Substitutions in an antibody Fv designed against an ArsR family regulator

Target, an ArsR family transcriptional regulator from Synechococcus elongatus: MTQPSPTTNCQSPLTLDPAIALQAMADPLRLQVLNLLSKQELCVCDLCDRLQVKQPKLSFHLRQLREAGLIQARPQGRWTYYSLCPSRFAALQVWLQRFSQAQPAIADCCQD

Starting Fv: VH: QVQLQESGPGLVAPSQSLSITCTVSGFSLSLYDVNWVRQPPGKGLEWLGMIFGIGMTYYNSALKSRLSISKDNSKSQVFLKMNSLHTDDTARYYCAREDKNRMAYWGQGTTLTVSS VL: DIVLTQSPASLSASVGETVTITCRASGNLKKRLAWYQQKQGKSPQLLVYSASNLEDGVPSRFSGSGSGTQYSLKINSLQPEDFGSYYCQHSDVTSITFGGGTKLEIK

The predicted pose of the binder on its target:
């Protein structure tokens, strides 16, 4: 049995894969979860109540987000609390900047 | 610059419905949460409800049977509807943008009087 | 359902005095508390967020403190423009609670 005390489980921002992160977020319920967690750490019961979804459905989506490294789980007694991994989102933000800061050059016509 | 502006009917008879519009500019409604707050004359602030950028709505539990919040992102408008008005609903109604658990940007408010 | 109780409900003080307004919560707020000033006829203005962070543009004579269930707003060297009402506010992710307010009158 591992420790009952919570520690951060967030993966390094250096290992972020944008495709995996974007795929994990591409779901209306998972976006709703992220929006609630952006305000505060919440346990699975709190998330179910506020989202009006049942625990098996929510647990599937929480696993998708956690396996993508976007959220972390902190066990405390019989409860599991979830929170964002902010440094992973910061890495995604840096990646997105390449697009928002693009200065598109005018292309030449194709000559073949 | 972030701006919010409320507009509403001003005067409404009891038992009718209220509809107030919050028109915003300087930010995308899809990216920020908006709260509705009211203040009866001479009294304190009372939270009514909120709409998340992604569309989730939550309401003051004491009022939720009478409240509906919706929005149109393309028109930059948030709507508050309240049914079955009483004179106790006389108040100044505000919309405010929430970011990181704080409301730094408020509209000027619009006054609703519920009177025969 | 967090309840916020402000004290005092009203307060008179002279220019130059230091005043303290308190906000007591029915449960741990985890410093998720903001303070607002509202002058007569105006919209509320944010002063302090996250218990102790001063909003940009707010004079440094304002300061917030506290943790758990007890929070305070302190105004050093009270100025004539500081009279009005003050509200504390807590956000519980999907709900917001305001304190009952403190009316500050300049003596």

The site consists of helical residues P28, L29, L31, Q32, N35, L36, K39, R50 and L51, plus loop residues Q40 and L42. Antibody residues are marked heavy or light and numbered sequentially along each chain; unmarked residues are the target's. All structures and binding changes here come from computation, with nothing measured at the bench.

Initially, CDR-H2 lies against the helix running from L31 to K39, heavy D33 and heavy E98 form salt bridges with K39, and CDR-L3 spans L36, K39, Q40, L42 and R50. Each mutant is made from, and compared with, the working design, meaning the best one so far.

1. Changing F to W at heavy position 52 and K to G at heavy position 100 is strongly disfavored by the calculation. Heavy F52, in CDR-H2, rests against N35, L36 and K39, while heavy K100, in CDR-H3, has no lasting target contact. The mutant cannot be placed reliably on the target. The larger indole may not fit, though glycine could also loosen CDR-H3.

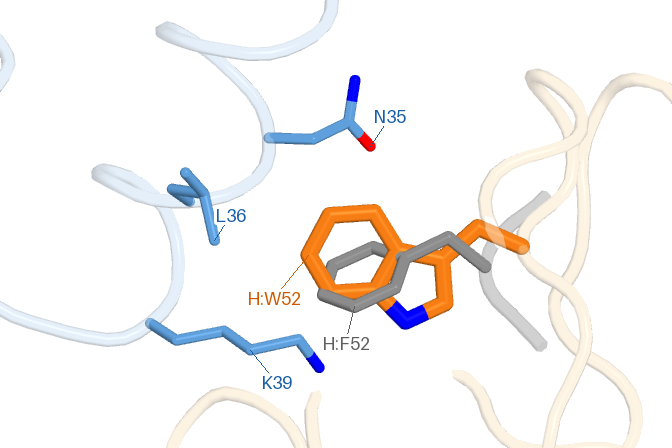
Heavy F to W at position 52 beside N35, L36 and K39, with the old side chain gray, the new one orange and target residues blue. Dashes in these pictures mark polar contacts in a single prediction; a bond that most other predictions lack is treated as absent in the text.

2. With Y to L at heavy position 58 and T to I at light position 94, predicted binding is much weaker. Both original residues touch R50: heavy Y58 hydrogen bonds to its backbone, and light T94, in CDR-L3, also hydrogen bonds to it. Neither replacement has a hydroxyl, which may explain why no dependable binding mode emerges.

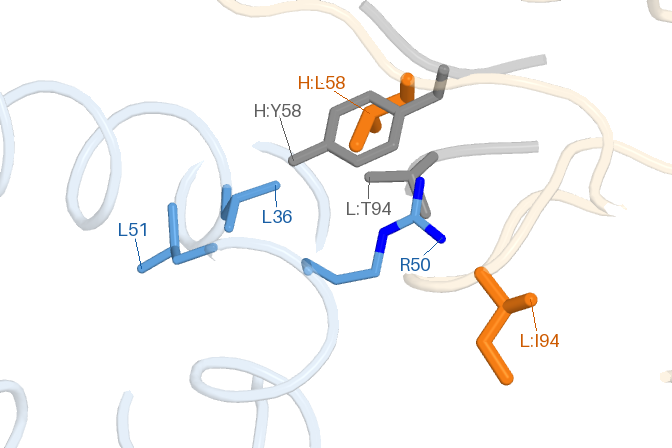
Heavy Y to L at position 58 and light T to I at position 94, near L36, R50 and L51.

3. Pairing N to Q at heavy position 101 with V to M at light position 93 has a large negative predicted effect. Heavy N101 only grazes K39, whereas light V93 nestles among L36, K39, Q40 and L42. The mutant's placement is uncertain, but valine's many neighbors make it the likelier sensitive spot.

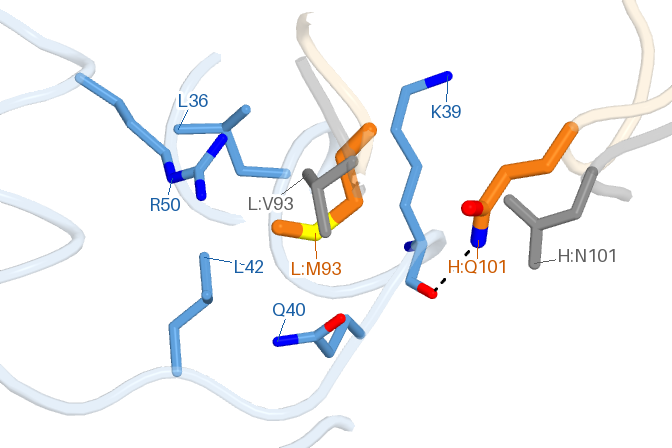
Light V to M at position 93 and heavy N to Q at position 101, with L36, K39, Q40, L42 and R50.

4. The combination of M to F at heavy position 56 and S to D at light position 91 is favored by the calculation. Light S91 makes no regular contact, but light D91 lies against K39 and forms a salt bridge with it. Heavy F56 keeps the methionine's contact with Q32 and gives up L36.

Nearby, heavy F52 and heavy Y58 gain Q32, the latter by a hydrogen bond, and the light V93 backbone hydrogen bonds to K39. Heavy D33 loses its salt bridge, heavy F52 loses L36, and heavy I54 loses N35. K39 thus trades one acidic partner for another, and the gain cannot be assigned to either substitution alone. Both enter the working design.

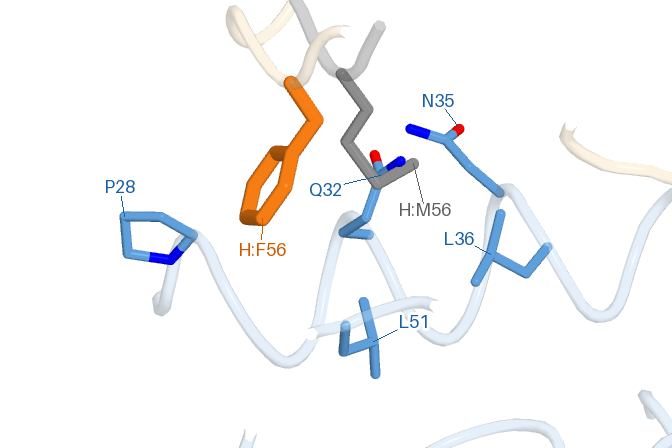
Heavy M to F at position 56, near P28, Q32, N35, L36 and L51.

5. A mutant with I to P at heavy position 54 and D to F at light position 91 is inferior by the score. The proline shifts this CDR-H2 position from L31 and Q32 to P28 and L31. Light F91 forfeits the salt bridge and finds no stable partner, and the backbone hydrogen bonds from light D92 to R50 and light V93 to K39 disappear. New contacts (heavy F56 with L29, heavy N101 with K39, light R32 with Q40) apparently fail to compensate.

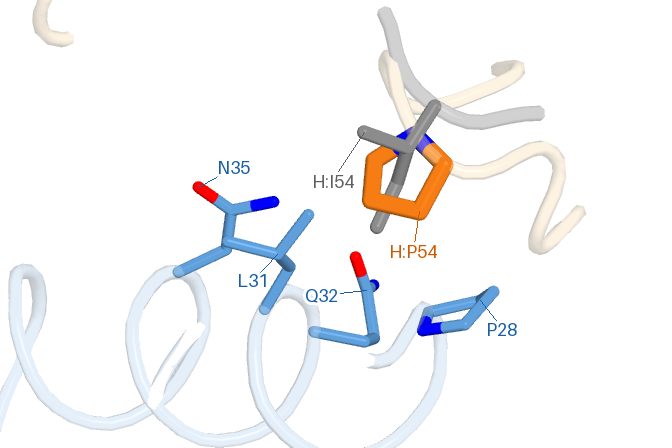
Heavy I to P at position 54, beside P28, L31, Q32 and N35.

6. Substituting F to N at heavy position 52 and Y to S at heavy position 58 makes predicted binding far weaker. In the working design, heavy F52 covers Q32 and N35, and heavy Y58 links Q32 to the R50 backbone through hydrogen bonds. No trustworthy complex results. Two rings' worth of surface is gone, and serine is probably too short to bridge those partners.

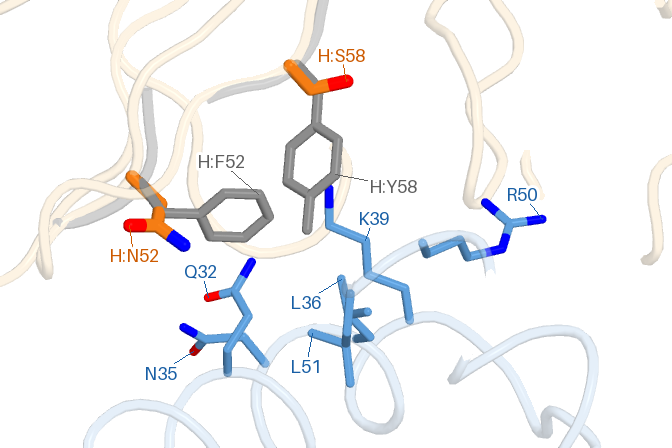
Heavy F to N at position 52 and Y to S at position 58, overlaid on the working design's pose near Q32, N35 and R50.

7. For F to W at heavy position 52 with R to H at light position 32, the predicted effect is strongly negative. Light R32, in CDR-L1, lies along K39 and hydrogen bonds to its backbone despite their like charges. Histidine would ease that repulsion but may lack the reach. As in mutant 1, which shares the tryptophan, the binding mode is unresolved.

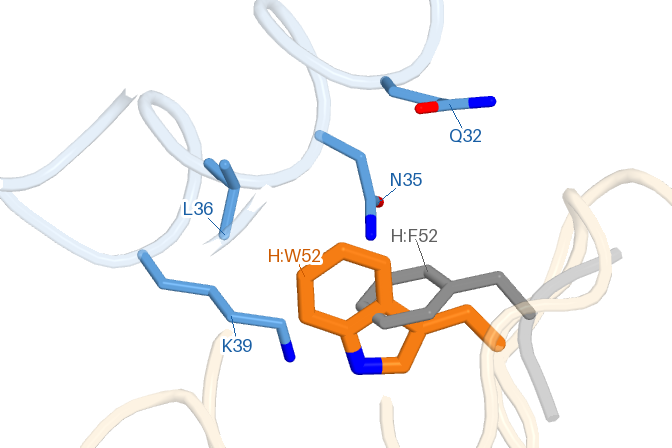
Heavy F to W at position 52, with Q32, N35, L36 and K39.

8. Changing I to T at heavy position 54 and K to G at heavy position 100 gives stronger predicted binding. Threonine, branched like isoleucine, keeps the L31 contact and turns simple packing on Q32 into a hydrogen bond, which suits a spot where a leucine and an amide meet. Heavy F56 also picks up L29. Heavy position 100 has no persistent contact before or after, though removing a positive charge might help against a basic site. Their contributions are not separated, and both are carried forward.

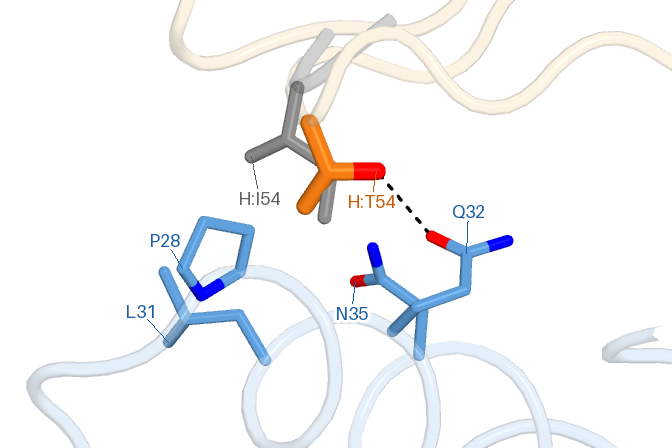
Heavy I to T at position 54, beside P28, L31, Q32 and N35.

9. The light chain pair R to W at position 32 and T to Y at position 94 is far inferior by the score. Light T94 sits against L36 and R50 and hydrogen bonds to the latter, while light R32 holds the K39 backbone. The mutant has no reliable placement; bulky rings may crowd these positions or disrupt their hydrogen bonds.

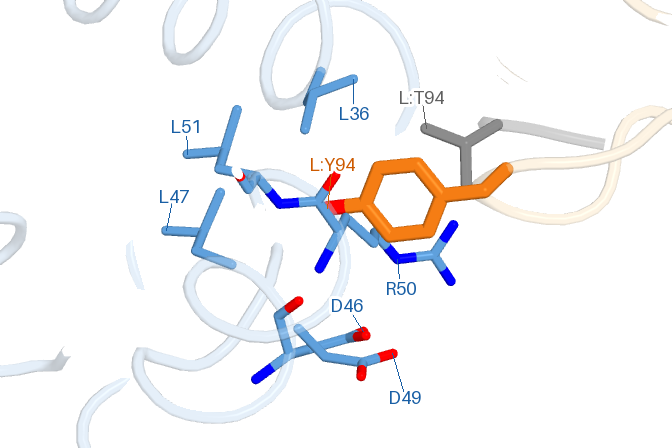
Light T to Y at position 94, overlaid on the working design's pose near L36, L47, R50 and L51.

10. The calculation heavily disfavors R to A at light position 32 with D to N at light position 91. Here the complex can be interpreted: light A32 no longer holds the target, light N91 just brushes K39, and light T94 loses L36. The likely cost is that K39 gives up a backbone hydrogen bond and a salt bridge together, even though the like-charge pairing is gone.

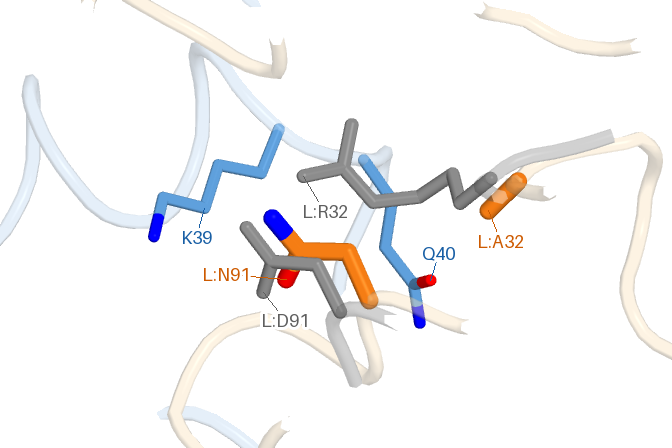
Light R to A at position 32 and D to N at position 91, with K39 and Q40.

11. With F to V at heavy position 52 and D to E at light position 91, predicted binding drops sharply. No convincing complex is found. Valine offers Q32 and N35 less surface than a ring, and glutamate, although still acidic, may put its carboxylate in the wrong place for K39. Either could be responsible.

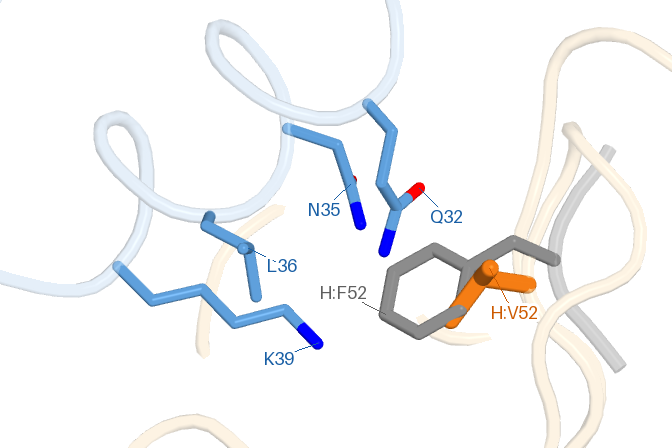
Heavy F to V at position 52, near Q32, N35, L36 and K39.

12. The heavy chain pair T to I at position 54 and Y to L at position 58 has a large negative predicted effect. It removes both hydroxyls that hydrogen bond to Q32, one of which also reaches the R50 backbone, and the placement becomes uncertain. Since earlier working designs accommodate heavy I54, suspicion falls mainly on the leucine, shared with mutant 2.

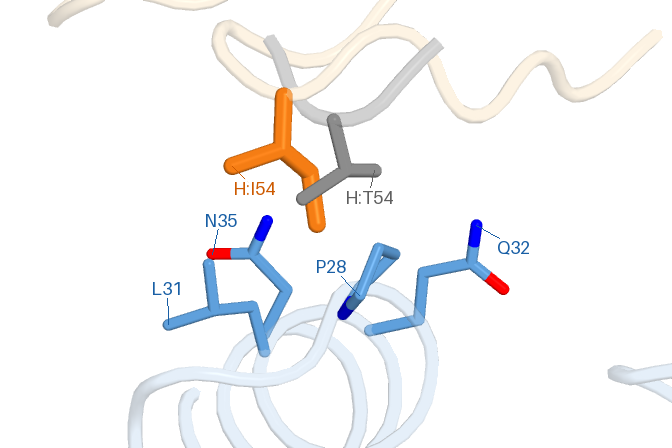
Heavy T to I at position 54, with P28, L31, Q32 and N35.

13. Combining D to Y at light position 92 with V to L at light position 93 is strongly disfavored by the calculation. These CDR-L3 neighbors use their backbones to hydrogen bond to R50 and K39, respectively, and the valine also contacts L36 and Q40. The mutant's binding mode is undetermined. Larger side chains could displace the loop, and an acid near R50 is lost too.

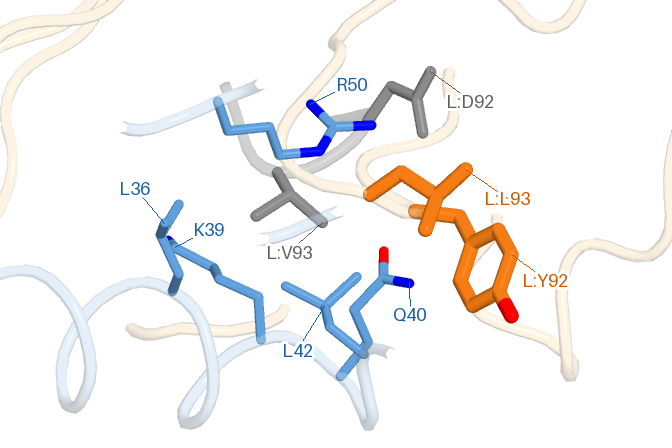
Light D to Y at position 92 and V to L at position 93, near L36, K39, Q40, L42 and R50.

14. Predicted binding is much weaker with F to V at heavy position 52 and V to N at light position 93. One substitution shrinks the cover over Q32 and N35, and the other puts a polar amide against L36. Both plausibly erode packing, but without a credible complex this remains a guess.

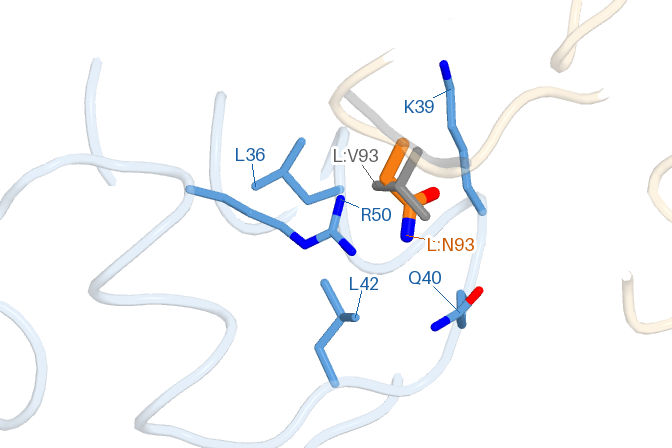
Light V to N at position 93, overlaid on the working design's pose beside L36, K39, Q40, L42 and R50.

15. Changing F to N at heavy position 52 and Y to R at heavy position 58 is markedly inferior by the score. As in mutant 6, both rings facing Q32 are removed and the Fv has no well-defined placement. Arginine is long and can donate hydrogen bonds, but it would bring positive charge close to R50.

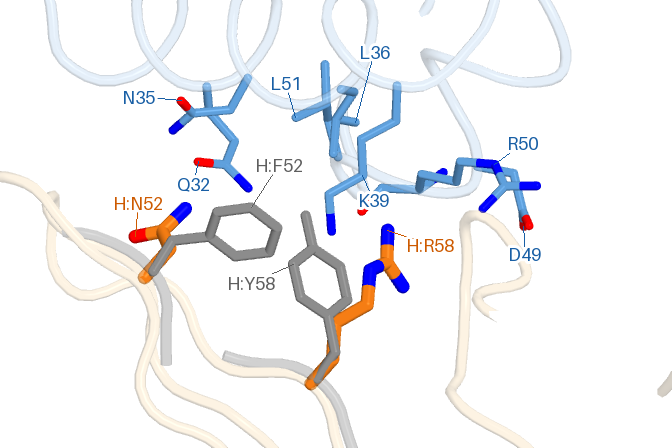
Heavy F to N at position 52 and Y to R at position 58, overlaid on the working design's pose near Q32, N35 and R50.

16. For D to N at light position 91 with V to M at light position 93, the predicted effect is large and negative. Light N91 again hardly reaches K39. Light M93 contacts K39, Q40 and L42, but lacks the valine's L36 contact and backbone hydrogen bond. Light R32 loses its hydrogen bond to K39, and light T94 loses L36. A new salt bridge from light D92 to R50 does not appear to offset the looser hold on K39 and L36.

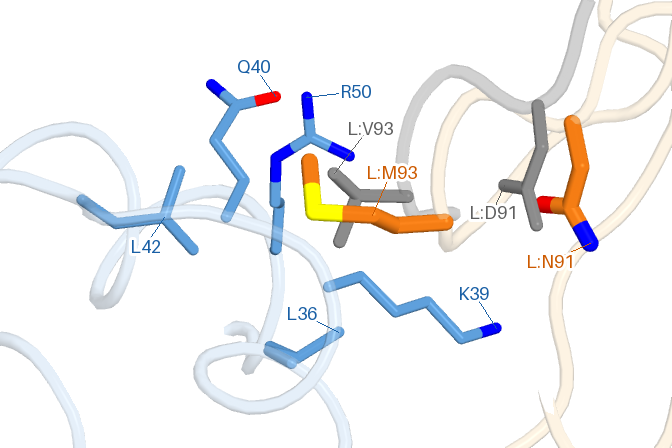
Light D to N at position 91 and V to M at position 93, with L36, K39, Q40, L42 and R50.

17. The calculation strongly disfavors D to E at light position 92 with V to N at light position 93. Light E92 loses the backbone hydrogen bond and scarcely meets R50. Light N93 hydrogen bonds to the L36 backbone and touches K39 and R50, but gives up Q40 and the hydrogen bond to K39. Light T94 stops packing against L36 and R50. One new hydrogen bond seems a poor trade for this rearrangement of CDR-L3.

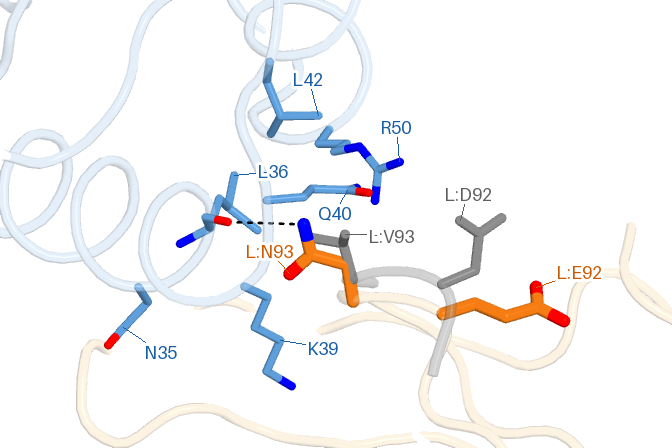
Light D to E at position 92 and V to N at position 93, near L36, K39, Q40 and R50.

The best design overall is mutant 8, carrying heavy T54, heavy F56, heavy G100 and light D91. It is far superior to the start by the score, although its predicted interface is only moderately confident.

Final Fv: VH: QVQLQESGPGLVAPSQSLSITCTVSGFSLSLYDVNWVRQPPGKGLEWLGMIFGTGFTYYNSALKSRLSISKDNSKSQVFLKMNSLHTDDTARYYCAREDGNRMAYWGQGTTLTVSS VL: DIVLTQSPASLSASVGETVTITCRASGNLKKRLAWYQQKQGKSPQLLVYSASNLEDGVPSRFSGSGSGTQYSLKINSLQPEDFGSYYCQHDDVTSITFGGGTKLEIK

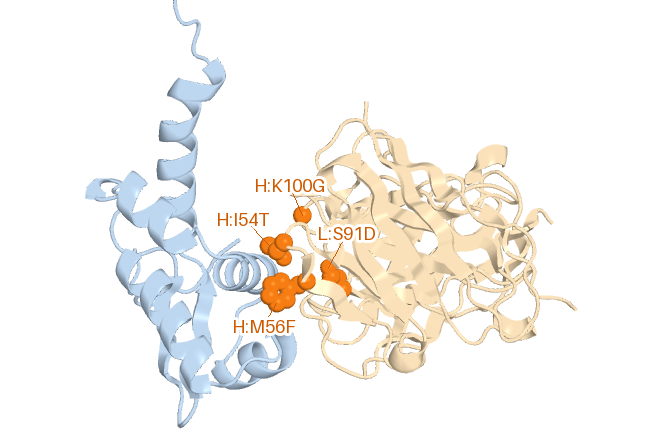
The whole final complex, with the target pale blue, the Fv pale orange and side chains that differ from the start as orange spheres.

So what does this target want? Every mutant changes two residues, so preferences at single positions are inferences. Along the helix from L29 to N35, the predictions favor rings and hydroxyls in CDR-H2: heavy F52 on Q32 and N35, heavy F56 on L29 and Q32, heavy T54 touching L31 and hydrogen bonding to Q32, and heavy Y58 bridging Q32 and the R50 backbone. Around K39, they favor acids at heavy E98 and light D91, with light R32 reaching the backbone. Across L36, Q40 and R50, they favor a compact CDR-L3, with backbone hydrogen bonds from light D92 and light V93, and a small hydroxyl side chain at light T94.

The predictions argue against enlarging or shrinking heavy F52, replacing heavy Y58 or light R32, neutralizing or lengthening light D91, and putting larger side chains at light positions 92 to 94. Even modest swaps, such as D to E or V to L, occur only in mutants with much weaker predicted binding, so keeping the chemical class may not be enough without the right length and shape.